Side-chain edits in a nanobody against Photorhabdus D-alanine--poly(phosphoribitol) ligase subunit 2

A binder at this site had to cover a largely helical surface where acidic side chains lay among aliphatic ones and a lysine. Burying hydrocarbon is generally favorable, but stripping water from a charged group is costly unless a polar partner replaces it. The target was D-alanine--poly(phosphoribitol) ligase subunit 2 from Photorhabdus, and the binder was a 118-residue nanobody. All structures and binding effects described here were predicted by computation, and none was measured.

Target sequence: MELEQQVLSIVNKIARKNVELDDEILKKNLIDSITTVDLILALQEEFDCHISATDAESILETPKSIINYLNSLK

Starting nanobody sequence: QVQLQESGGGLVQAGGSLRLSCTTSGFTSDDYPGSWFRQAPGEEREFVGRIGRFGLNTRYADSVKGRFTISRDNAKNTFYLQMNSLKTEDTAVYYCAAYNLLDLVQYWGQGTQVTVSS

Backbone model:
């Protein structure tokens, strides 16, 4: 499964909405503070990565920004 | 009411295989990472392996890498431990566990005995 589909699947499940690559997850309140924590934890577990609180707002801006972050760790 | 139940344990000869199942109720299994632990008599409980809630990442203890595989079927609320090339050292009670990342509570099954004879 490609990284894009993996990230979209995770985001859609956690947000309980159909979220597209350019959707602004935080600014448009597609997730709240509790589901933001859930999303961070899921991404860290599934991709063996770290997402600090300082960086979370920029990393989680859209599914695309999440994908870009994950690719930068390769 | 969250519950986990292991099944599939038993007696097997060294070199053989078993598959354990952990069936969850009270939540869907895709809400939590799933883990397997084991405990031999007189020893501390030891981590065996873990699978992420979406099944994209697995991790294993060095002692079982290459021989054990964790998988999950979220439609059945079940995750599995496939144990191949079993050794007598694998004899233990095997426990499944699921950690709720939101409330930070770990839920455990009651355990299933695996006995590997030489």
């Amino acid at each position: 499964m490609e990284l894009e589909q993996q990230v979209l699947s995770i985001v859609n499940k956690i947000a309980r909405k159909n979220v597209e690559l350019d959707d602004e997850i935080l600014k448009k309140n597609l997730i709240d503070s509790i589901t933001t924590v859930d999303l961070i934890l899921a991404l860290q577990e599934e991709f063996d990565c770290h997402i600090s609180a300082t960086d979370a707002e920029s990393i989680l801006e859209t599914p695309k920004s999440i994908i870009n972050y994950l690719n930068s760790l390769k | 009411q969250v519950q986990l139940q292991e099944s599939g344990g038993g007696l097997v000869q060294a070199g053989g295989s078993l598959r354990l199942s952990c069936t969850t109720s009270g939540f869907t299994s895709d809400d939590y990472p799933g883990s397997w632990f084991r405990q031999a008599p007189g020893e501390e409980r030891e981590f065996v392996g873990r699978i992420g809630r979406f099944g994209l990442n697995t991790r294993y203890a060095d002692s079982v890498k290459g021989r054990f595989t964790i998988s999950r079927d979220n439609a059945k609320n079940t995750f599995y431990l496939q144990m191949n090339s079993l050794k007598t050292e694998d004899t233990a009670v095997y426990y499944c566990a699921a950690y709720n990342l939101l409330d930070l509570v770990q839920y455990w099954g009651q355990g299933t005995q695996v006995t590997v004879s030489s």

Numbering ran sequentially along each chain, without an antibody scheme. At the start, the nanobody's CDR2 loop supplied most of the interface: Arg50, Arg53 and Arg59 formed salt bridges with target Glu45, Asp38 and Asp48, respectively, while binder Phe54, Leu56 and Asn57 gathered around target Glu46. In CDR1, Asp30 paired with target Lys13. Each candidate carried one binder edit and was compared with the template, meaning the best design up to that point.

Phe54Gly removed a CDR2 ring that had rested against target Ile10, Lys13, Ala42 and Glu46, at a position that also made a backbone hydrogen bond to Glu46. Compared with the template, the edit produced far looser predicted binding. No reliable bound arrangement emerged, probably because glycine left a nonpolar patch uncovered and made the loop more flexible. Phe54 stayed.

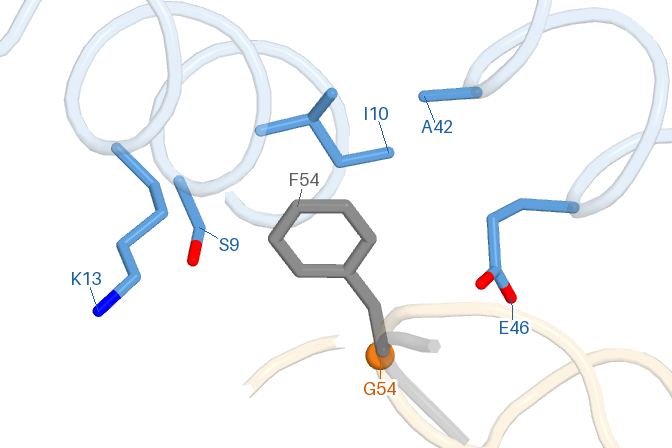
Phe54Gly laid onto the template's pose, with the old side chain in gray, the new residue in orange, and target Ser9, Ile10, Lys13, Ala42 and Glu46 in blue. Here and below, any dashes link polar atoms that lie close in one sampled model; only those that persist from model to model count as bonds in the text.

Gly52Ser added a small hydroxyl side chain in CDR2, where glycine had only grazed target Glu45 and Glu46. Following the edit, the modeled complex was far more stable, and this candidate became the template. Ser52 packed against Glu45 and hydrogen-bonded to Glu46. Giving that glutamate a compact polar partner apparently outweighed the loss of binder Asn57's backbone hydrogen bond to target Glu46 and its hydrogen bond to target Asp48.

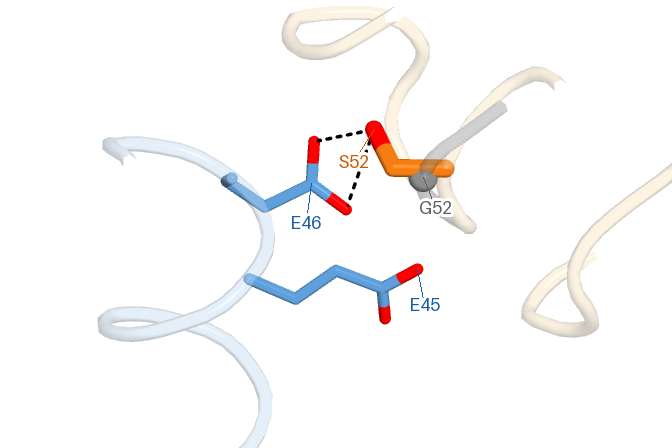
Gly52Ser beside target Glu45 and Glu46.

Ser52Lys put a long, positive side chain in place of the serine that touched target Glu45 and bonded to Glu46. Taken on its own, the edit appeared to disfavor predicted binding strongly, and it was dropped. The nanobody could not be placed with confidence. Despite its complementary charge, lysine may have been unable to reproduce serine's short-range bond.

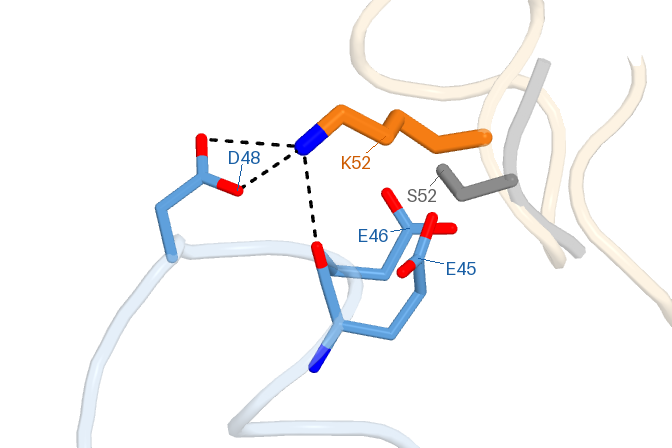
Ser52Lys with target Glu45, Glu46 and Asp48.

Ser52His exchanged the same hydroxyl, next to target Glu45 and Glu46, for an imidazole ring. Modeling suggested that the binder lost a great deal of affinity, so serine remained. There was no dependable complex to inspect. Histidine can donate a hydrogen bond, but its ring presumably held the donor in an unsuitable place.

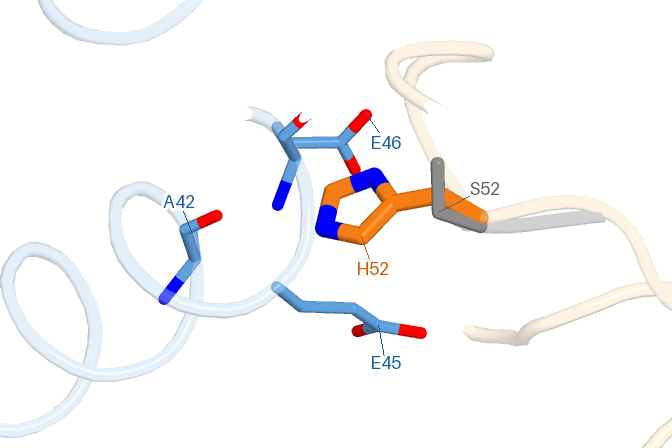
Ser52His laid onto the template's pose, with target Ala42, Glu45 and Glu46.

Ser52Asn substituted an amide for the hydroxyl bonded to target Glu46. Relative to the template, it gave much looser computed binding and was set aside. The bound geometry was again uncertain, but the result suggested that polarity alone was insufficient and that serine's size and reach mattered.

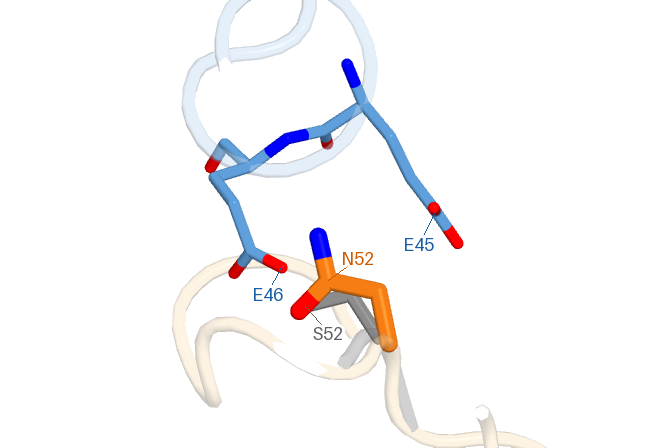
Ser52Asn superimposed on the template's pose, near target Glu45 and Glu46.

Phe54Tyr added a hydroxyl to the ring that, in this template, lay against target Ile10, Lys13, Ile14 and Glu46. After the edit, the complex was predicted to be less stable, and phenylalanine was kept. Tyr54 lost Ile14 while holding the other contacts, and binder Arg53 gained packing with target Ala42 and a hydrogen bond to the backbone of target Asp38. The hydroxyl may have shifted the ring away from its preferred nonpolar seat.

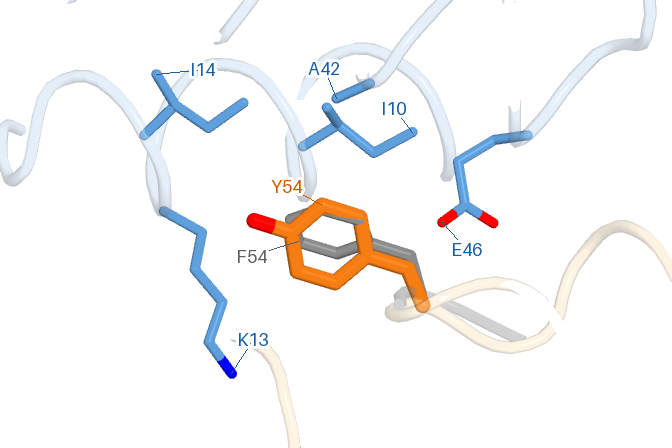
Phe54Tyr among target Ile10, Lys13, Ile14, Ala42 and Glu46.

Leu56Phe enlarged a CDR2 residue that touched target Gln6, Glu46 and Phe47. By itself, the edit appeared roughly neutral for predicted binding, and the template was unchanged. Phe56 gave up Phe47, reached target Met1 and Ile10, and kept the backbone hydrogen bond to Glu46, while binder Asn57 regained its bond to target Asp48. The new contacts seemed to be worth about as much as the old.

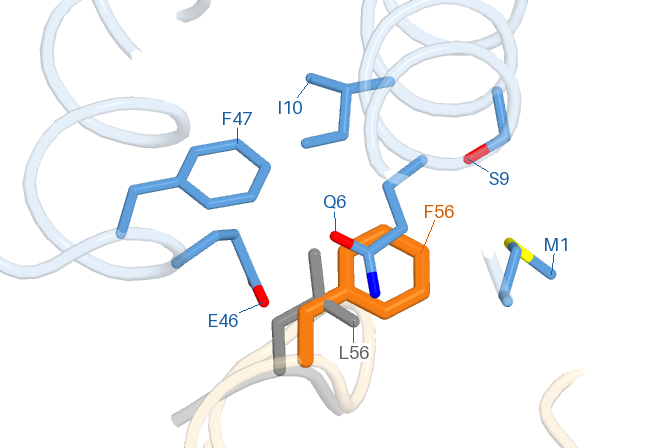
Leu56Phe with target Met1, Gln6, Ser9, Ile10, Glu46 and Phe47.

Arg53Asn shortened and neutralized the CDR2 residue that formed a salt bridge with target Asp38 and a backbone hydrogen bond to Glu46. Modeling indicated a large loss of affinity, and Arg53 stayed. No convincing bound position was found. Asparagine had neither the charge nor, in all likelihood, the length to maintain the pairing with Asp38.

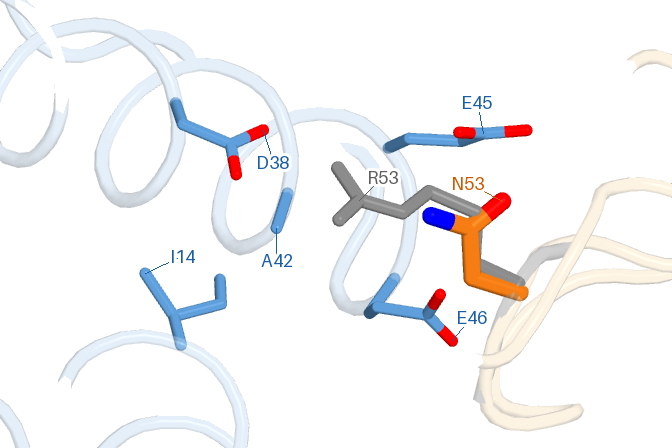
Arg53Asn laid onto the template's pose, with target Ile14, Asp38, Ala42, Glu45 and Glu46.

Leu56Arg introduced a positive charge where leucine lay against target Gln6, Glu46 and Phe47. Compared with the template, it produced far looser predicted binding and was not carried forward. The complex was too uncertain to show new contacts. Even beside a glutamate, this partly nonpolar spot may not have repaid the cost of taking a guanidinium group out of water.

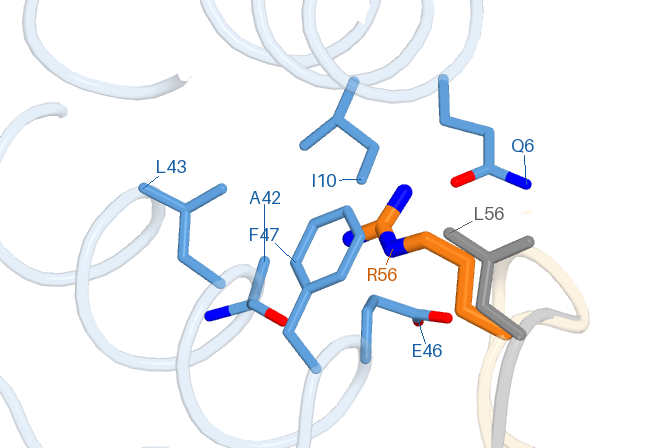
Leu56Arg superimposed on the template's pose, with target Gln6, Ile10, Ala42, Leu43, Glu46 and Phe47.

Pro33Ser replaced a CDR1 proline that only brushed target Glu45. Following the edit, the computed complex was more stable, and Ser33 joined Ser52 in the template. The new serine likewise made little contact in this model, but elsewhere binder Ser52 gained packing with target Glu46, binder Arg53 a backbone hydrogen bond to target Glu45, and CDR3 Leu101 packing with target Leu41. Removing proline's backbone constraint may have let the neighboring loops settle closer.

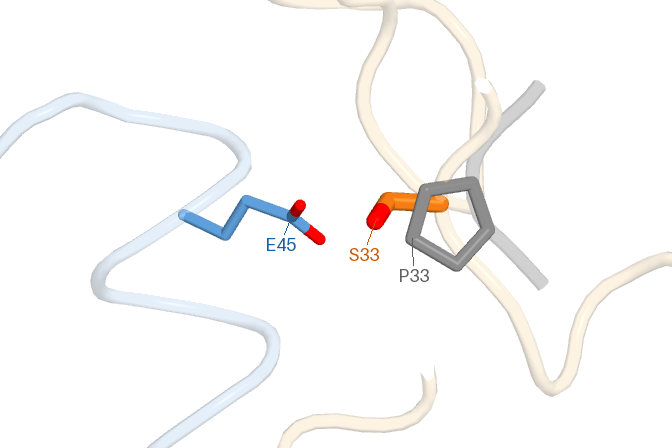
Pro33Ser beside target Glu45.

Leu102Arg placed a charged side chain in CDR3, where leucine covered target Val37, Asp38 and Leu41. Taken alone, it appeared to disfavor binding in the model, so Leu102 was retained. Arg102 formed a salt bridge with Asp38 but came close to the like charge of target Arg16. Binder Asp30 lost its bridge to target Lys13, and target Glu45 lost its backbone bond with binder Arg53 and its packing with binder Leu101. The new ion pair probably could not offset the repulsion and lost contacts.

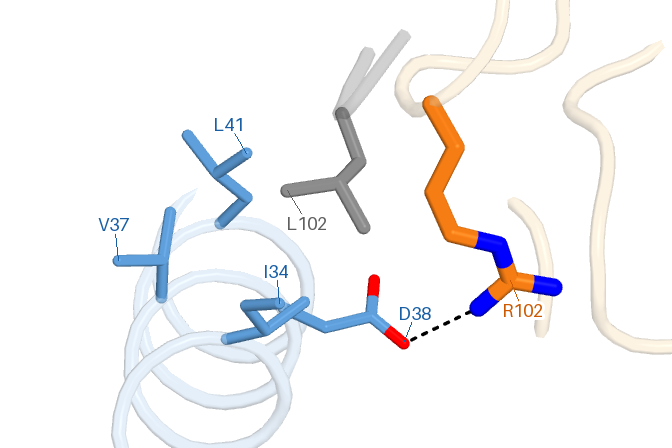
Leu102Arg with target Ile34, Val37, Asp38 and Leu41.

Gly55Leu added a branched side chain to a CDR2 position that had scarcely met target Glu46. Modeling suggested that the binder lost affinity, and glycine stayed. Leu55 nevertheless packed against target Gln6, Ile10, Glu46 and Phe47 and made a backbone bond to Glu46. Binder Phe54 also reached target Ala42, and binder Asn57 gained hydrogen bonding to Glu46. However, binder Asp30 lost its bridge to target Lys13, Ser52 its packing with Glu46, and Arg53 its backbone bond to target Glu45. Accommodating leucine may have strained a loop shape that suited glycine.

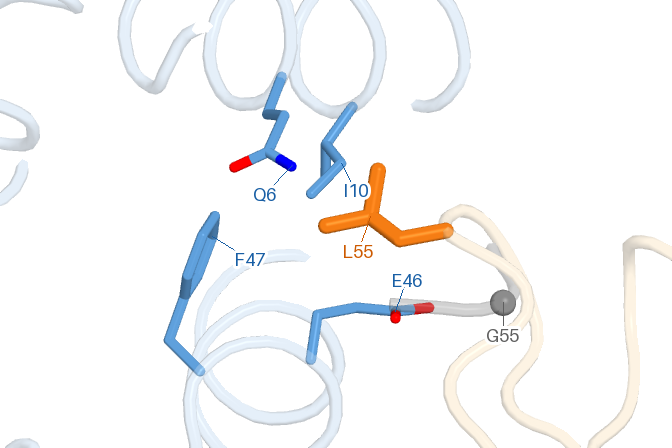
Gly55Leu among target Gln6, Ile10, Glu46 and Phe47.

Ser52Tyr put a phenol ring where serine packed against target Glu45 and Glu46 and hydrogen-bonded to the latter. Against the template, it gave looser predicted binding and was discarded. Tyr52 kept only the packing with Glu45, and binder Arg53 lost its backbone bond to that residue. A large side chain could thus be accommodated, but its hydroxyl was probably too far out to stand in for serine's.

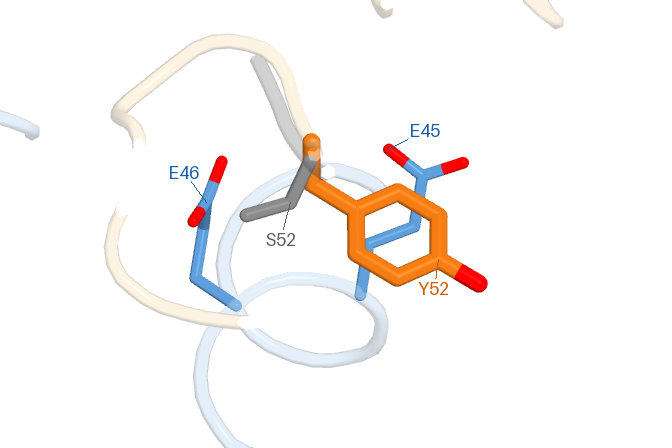
Ser52Tyr next to target Glu45 and Glu46.

Phe54Trp enlarged the ring seated on target Ile10, Lys13, Ile14 and Glu46. With this edit, the modeled complex was far less stable, and the template stood. Trp54 touched target Ala42 instead of Ile14. Binder Arg53 lost its backbone bond to target Glu45, and binder Leu101 came away from target Leu41 and Glu45, suggesting that the bulkier indole disturbed the fit as far away as CDR3.

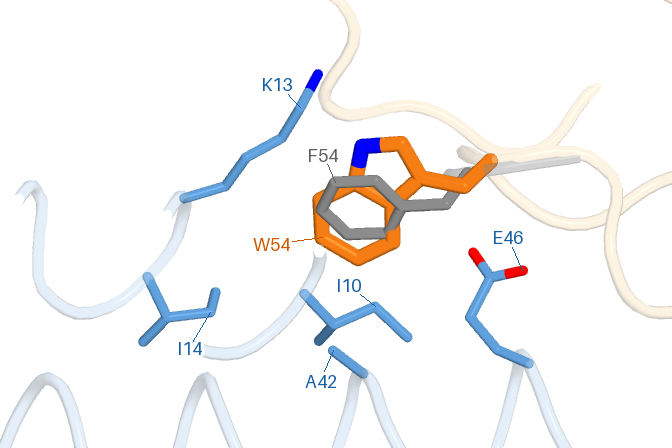
Phe54Trp with target Ile10, Lys13, Ile14, Ala42 and Glu46.

Ser29Phe installed an aromatic ring at a CDR1 position that had no lasting contact with the target. On its own, the edit appeared to favor predicted binding, and this candidate became the template. Phe29 made no steady contact either, although binder Phe54 gained packing with target Ala42. An indirect effect on loop shape was possible, but the contacts did not establish the cause.

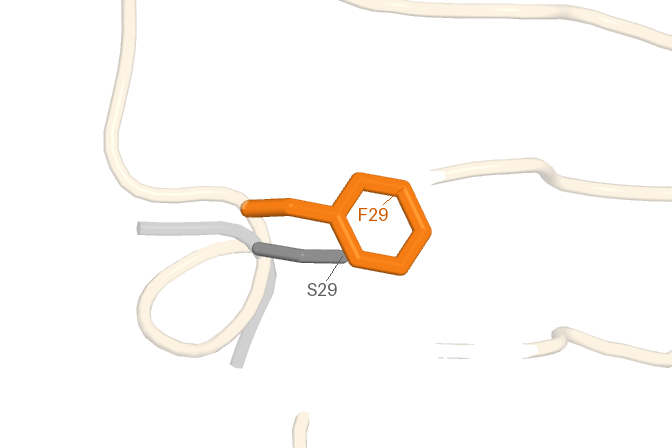
Ser29Phe, with no target residue close enough to be drawn.

Phe54Asn put a small amide in place of the ring that now touched target Ile10, Lys13, Ile14, Ala42 and Glu46. Modeling pointed to a steep fall in affinity, and the edit was dropped. No trustworthy bound structure resulted. Asparagine was probably too short and too polar to cover this largely hydrocarbon surface.

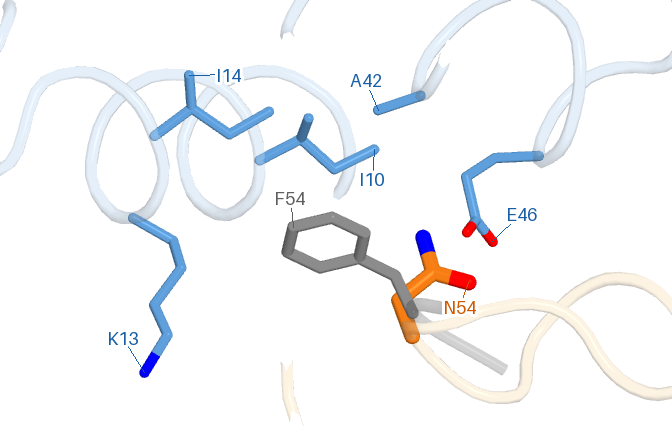
Phe54Asn laid onto the template's pose, with target Ile10, Lys13, Ile14, Ala42 and Glu46.

Leu56Tyr brought a phenol to the position where leucine met target Gln6, Glu46 and Phe47. Compared with the template, it produced about equivalent computed binding, so leucine remained. Tyr56 traded Phe47 for target Ile10 and hydrogen-bonded to target Ser9. Binder Asn57 recovered its bond to target Asp48, while binder Phe54 lost target Ala42. As with phenylalanine here, gains and losses apparently balanced.

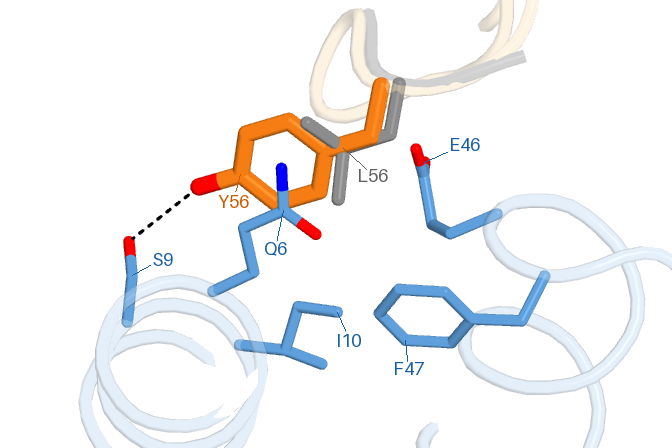
Leu56Tyr with target Gln6, Ser9, Ile10, Glu46 and Phe47.

Arg53Tyr substituted a neutral ring for the arginine that paired with target Asp38, lay against Ile14 and made backbone bonds to Glu45 and Glu46. Following the edit, the complex was predicted to be much less stable, and arginine was kept. The nanobody's placement was unresolved. Together with the asparagine result, this suggested that neither bulk nor neutral hydrogen bonding could replace the salt bridge.

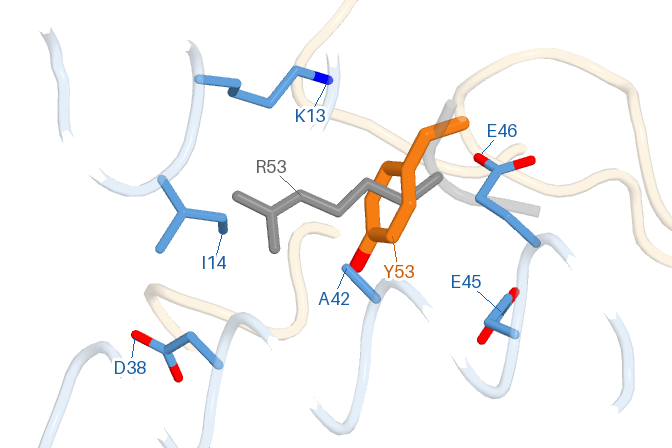
Arg53Tyr among target Lys13, Ile14, Asp38, Ala42, Glu45 and Glu46.

Phe54Met exchanged the ring on target Ile10, Lys13, Ile14, Ala42 and Glu46 for a flexible thioether chain. Taken on its own, it appeared to disfavor modeled binding strongly and was not adopted. Met54 lost Ile14 and Ala42, and binder Leu101 lost target Leu41. Hydrophobicity alone seemed inadequate without the flat, rigid shape of a phenyl ring.

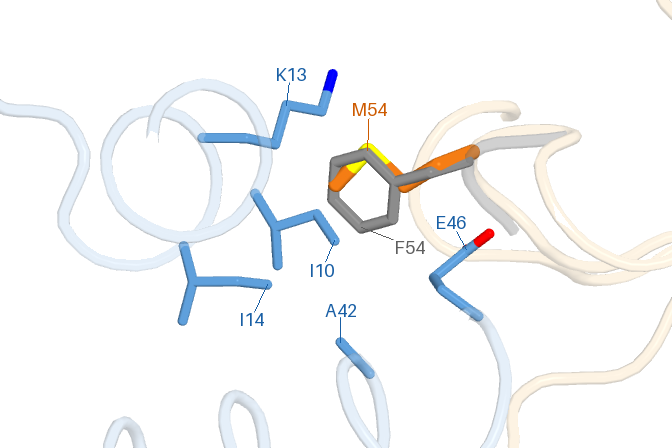
Phe54Met with target Ile10, Lys13, Ile14, Ala42 and Glu46.

The best design overall was Ser29Phe/Pro33Ser/Gly52Ser. It was predicted to bind far better than the starting nanobody, and its interface was modeled with confidence.

Final nanobody sequence: QVQLQESGGGLVQAGGSLRLSCTTSGFTFDDYSGSWFRQAPGEEREFVGRISRFGLNTRYADSVKGRFTISRDNAKNTFYLQMNSLKTEDTAVYYCAAYNLLDLVQYWGQGTQVTVSS

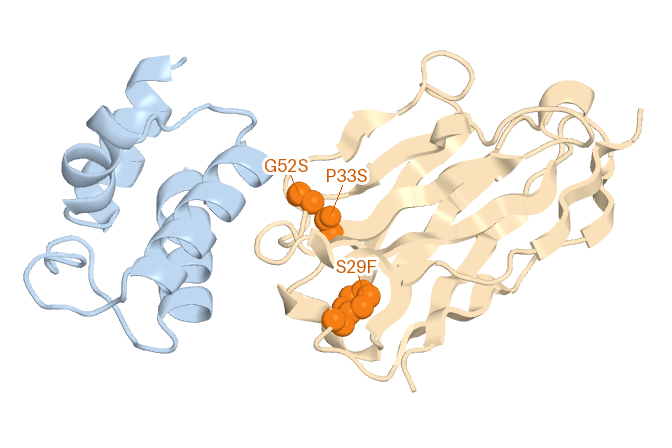
The whole final complex, with the target in pale blue, the binder in pale orange and the side chains that differ from the start as orange spheres.

The predictions favored an interface carried by CDR2, with binder residues 53 to 56 making backbone hydrogen bonds to target Glu46. Binder position 52 did best with serine, whose short hydroxyl reached the same glutamate. Position 53 called for arginine opposite target Asp38, and position 54 for a plain phenyl ring against target Ile10, Lys13, Ile14 and Ala42. Glycine was preferred to leucine at 55, while 56 accepted leucine, phenylalanine or tyrosine about equally.

Around that core, the favored design placed CDR3 Leu101 against target Leu41 and Glu45, and Leu102 against target Val37, Asp38 and Leu41. In CDR1, Asp30 paired with target Lys13, Ser33 hydrogen-bonded to target Glu45 in the final model, and Phe29 seemed to help indirectly. The predictions argued against glycine or larger side chains at binder position 52, neutral replacements at 53, and changes in size, shape or polarity at 54. They also disfavored new positive charges at 52, 56 and 102, despite the nearby acids. What they favored was a close fit at each position that left the neighboring loops seated on the target.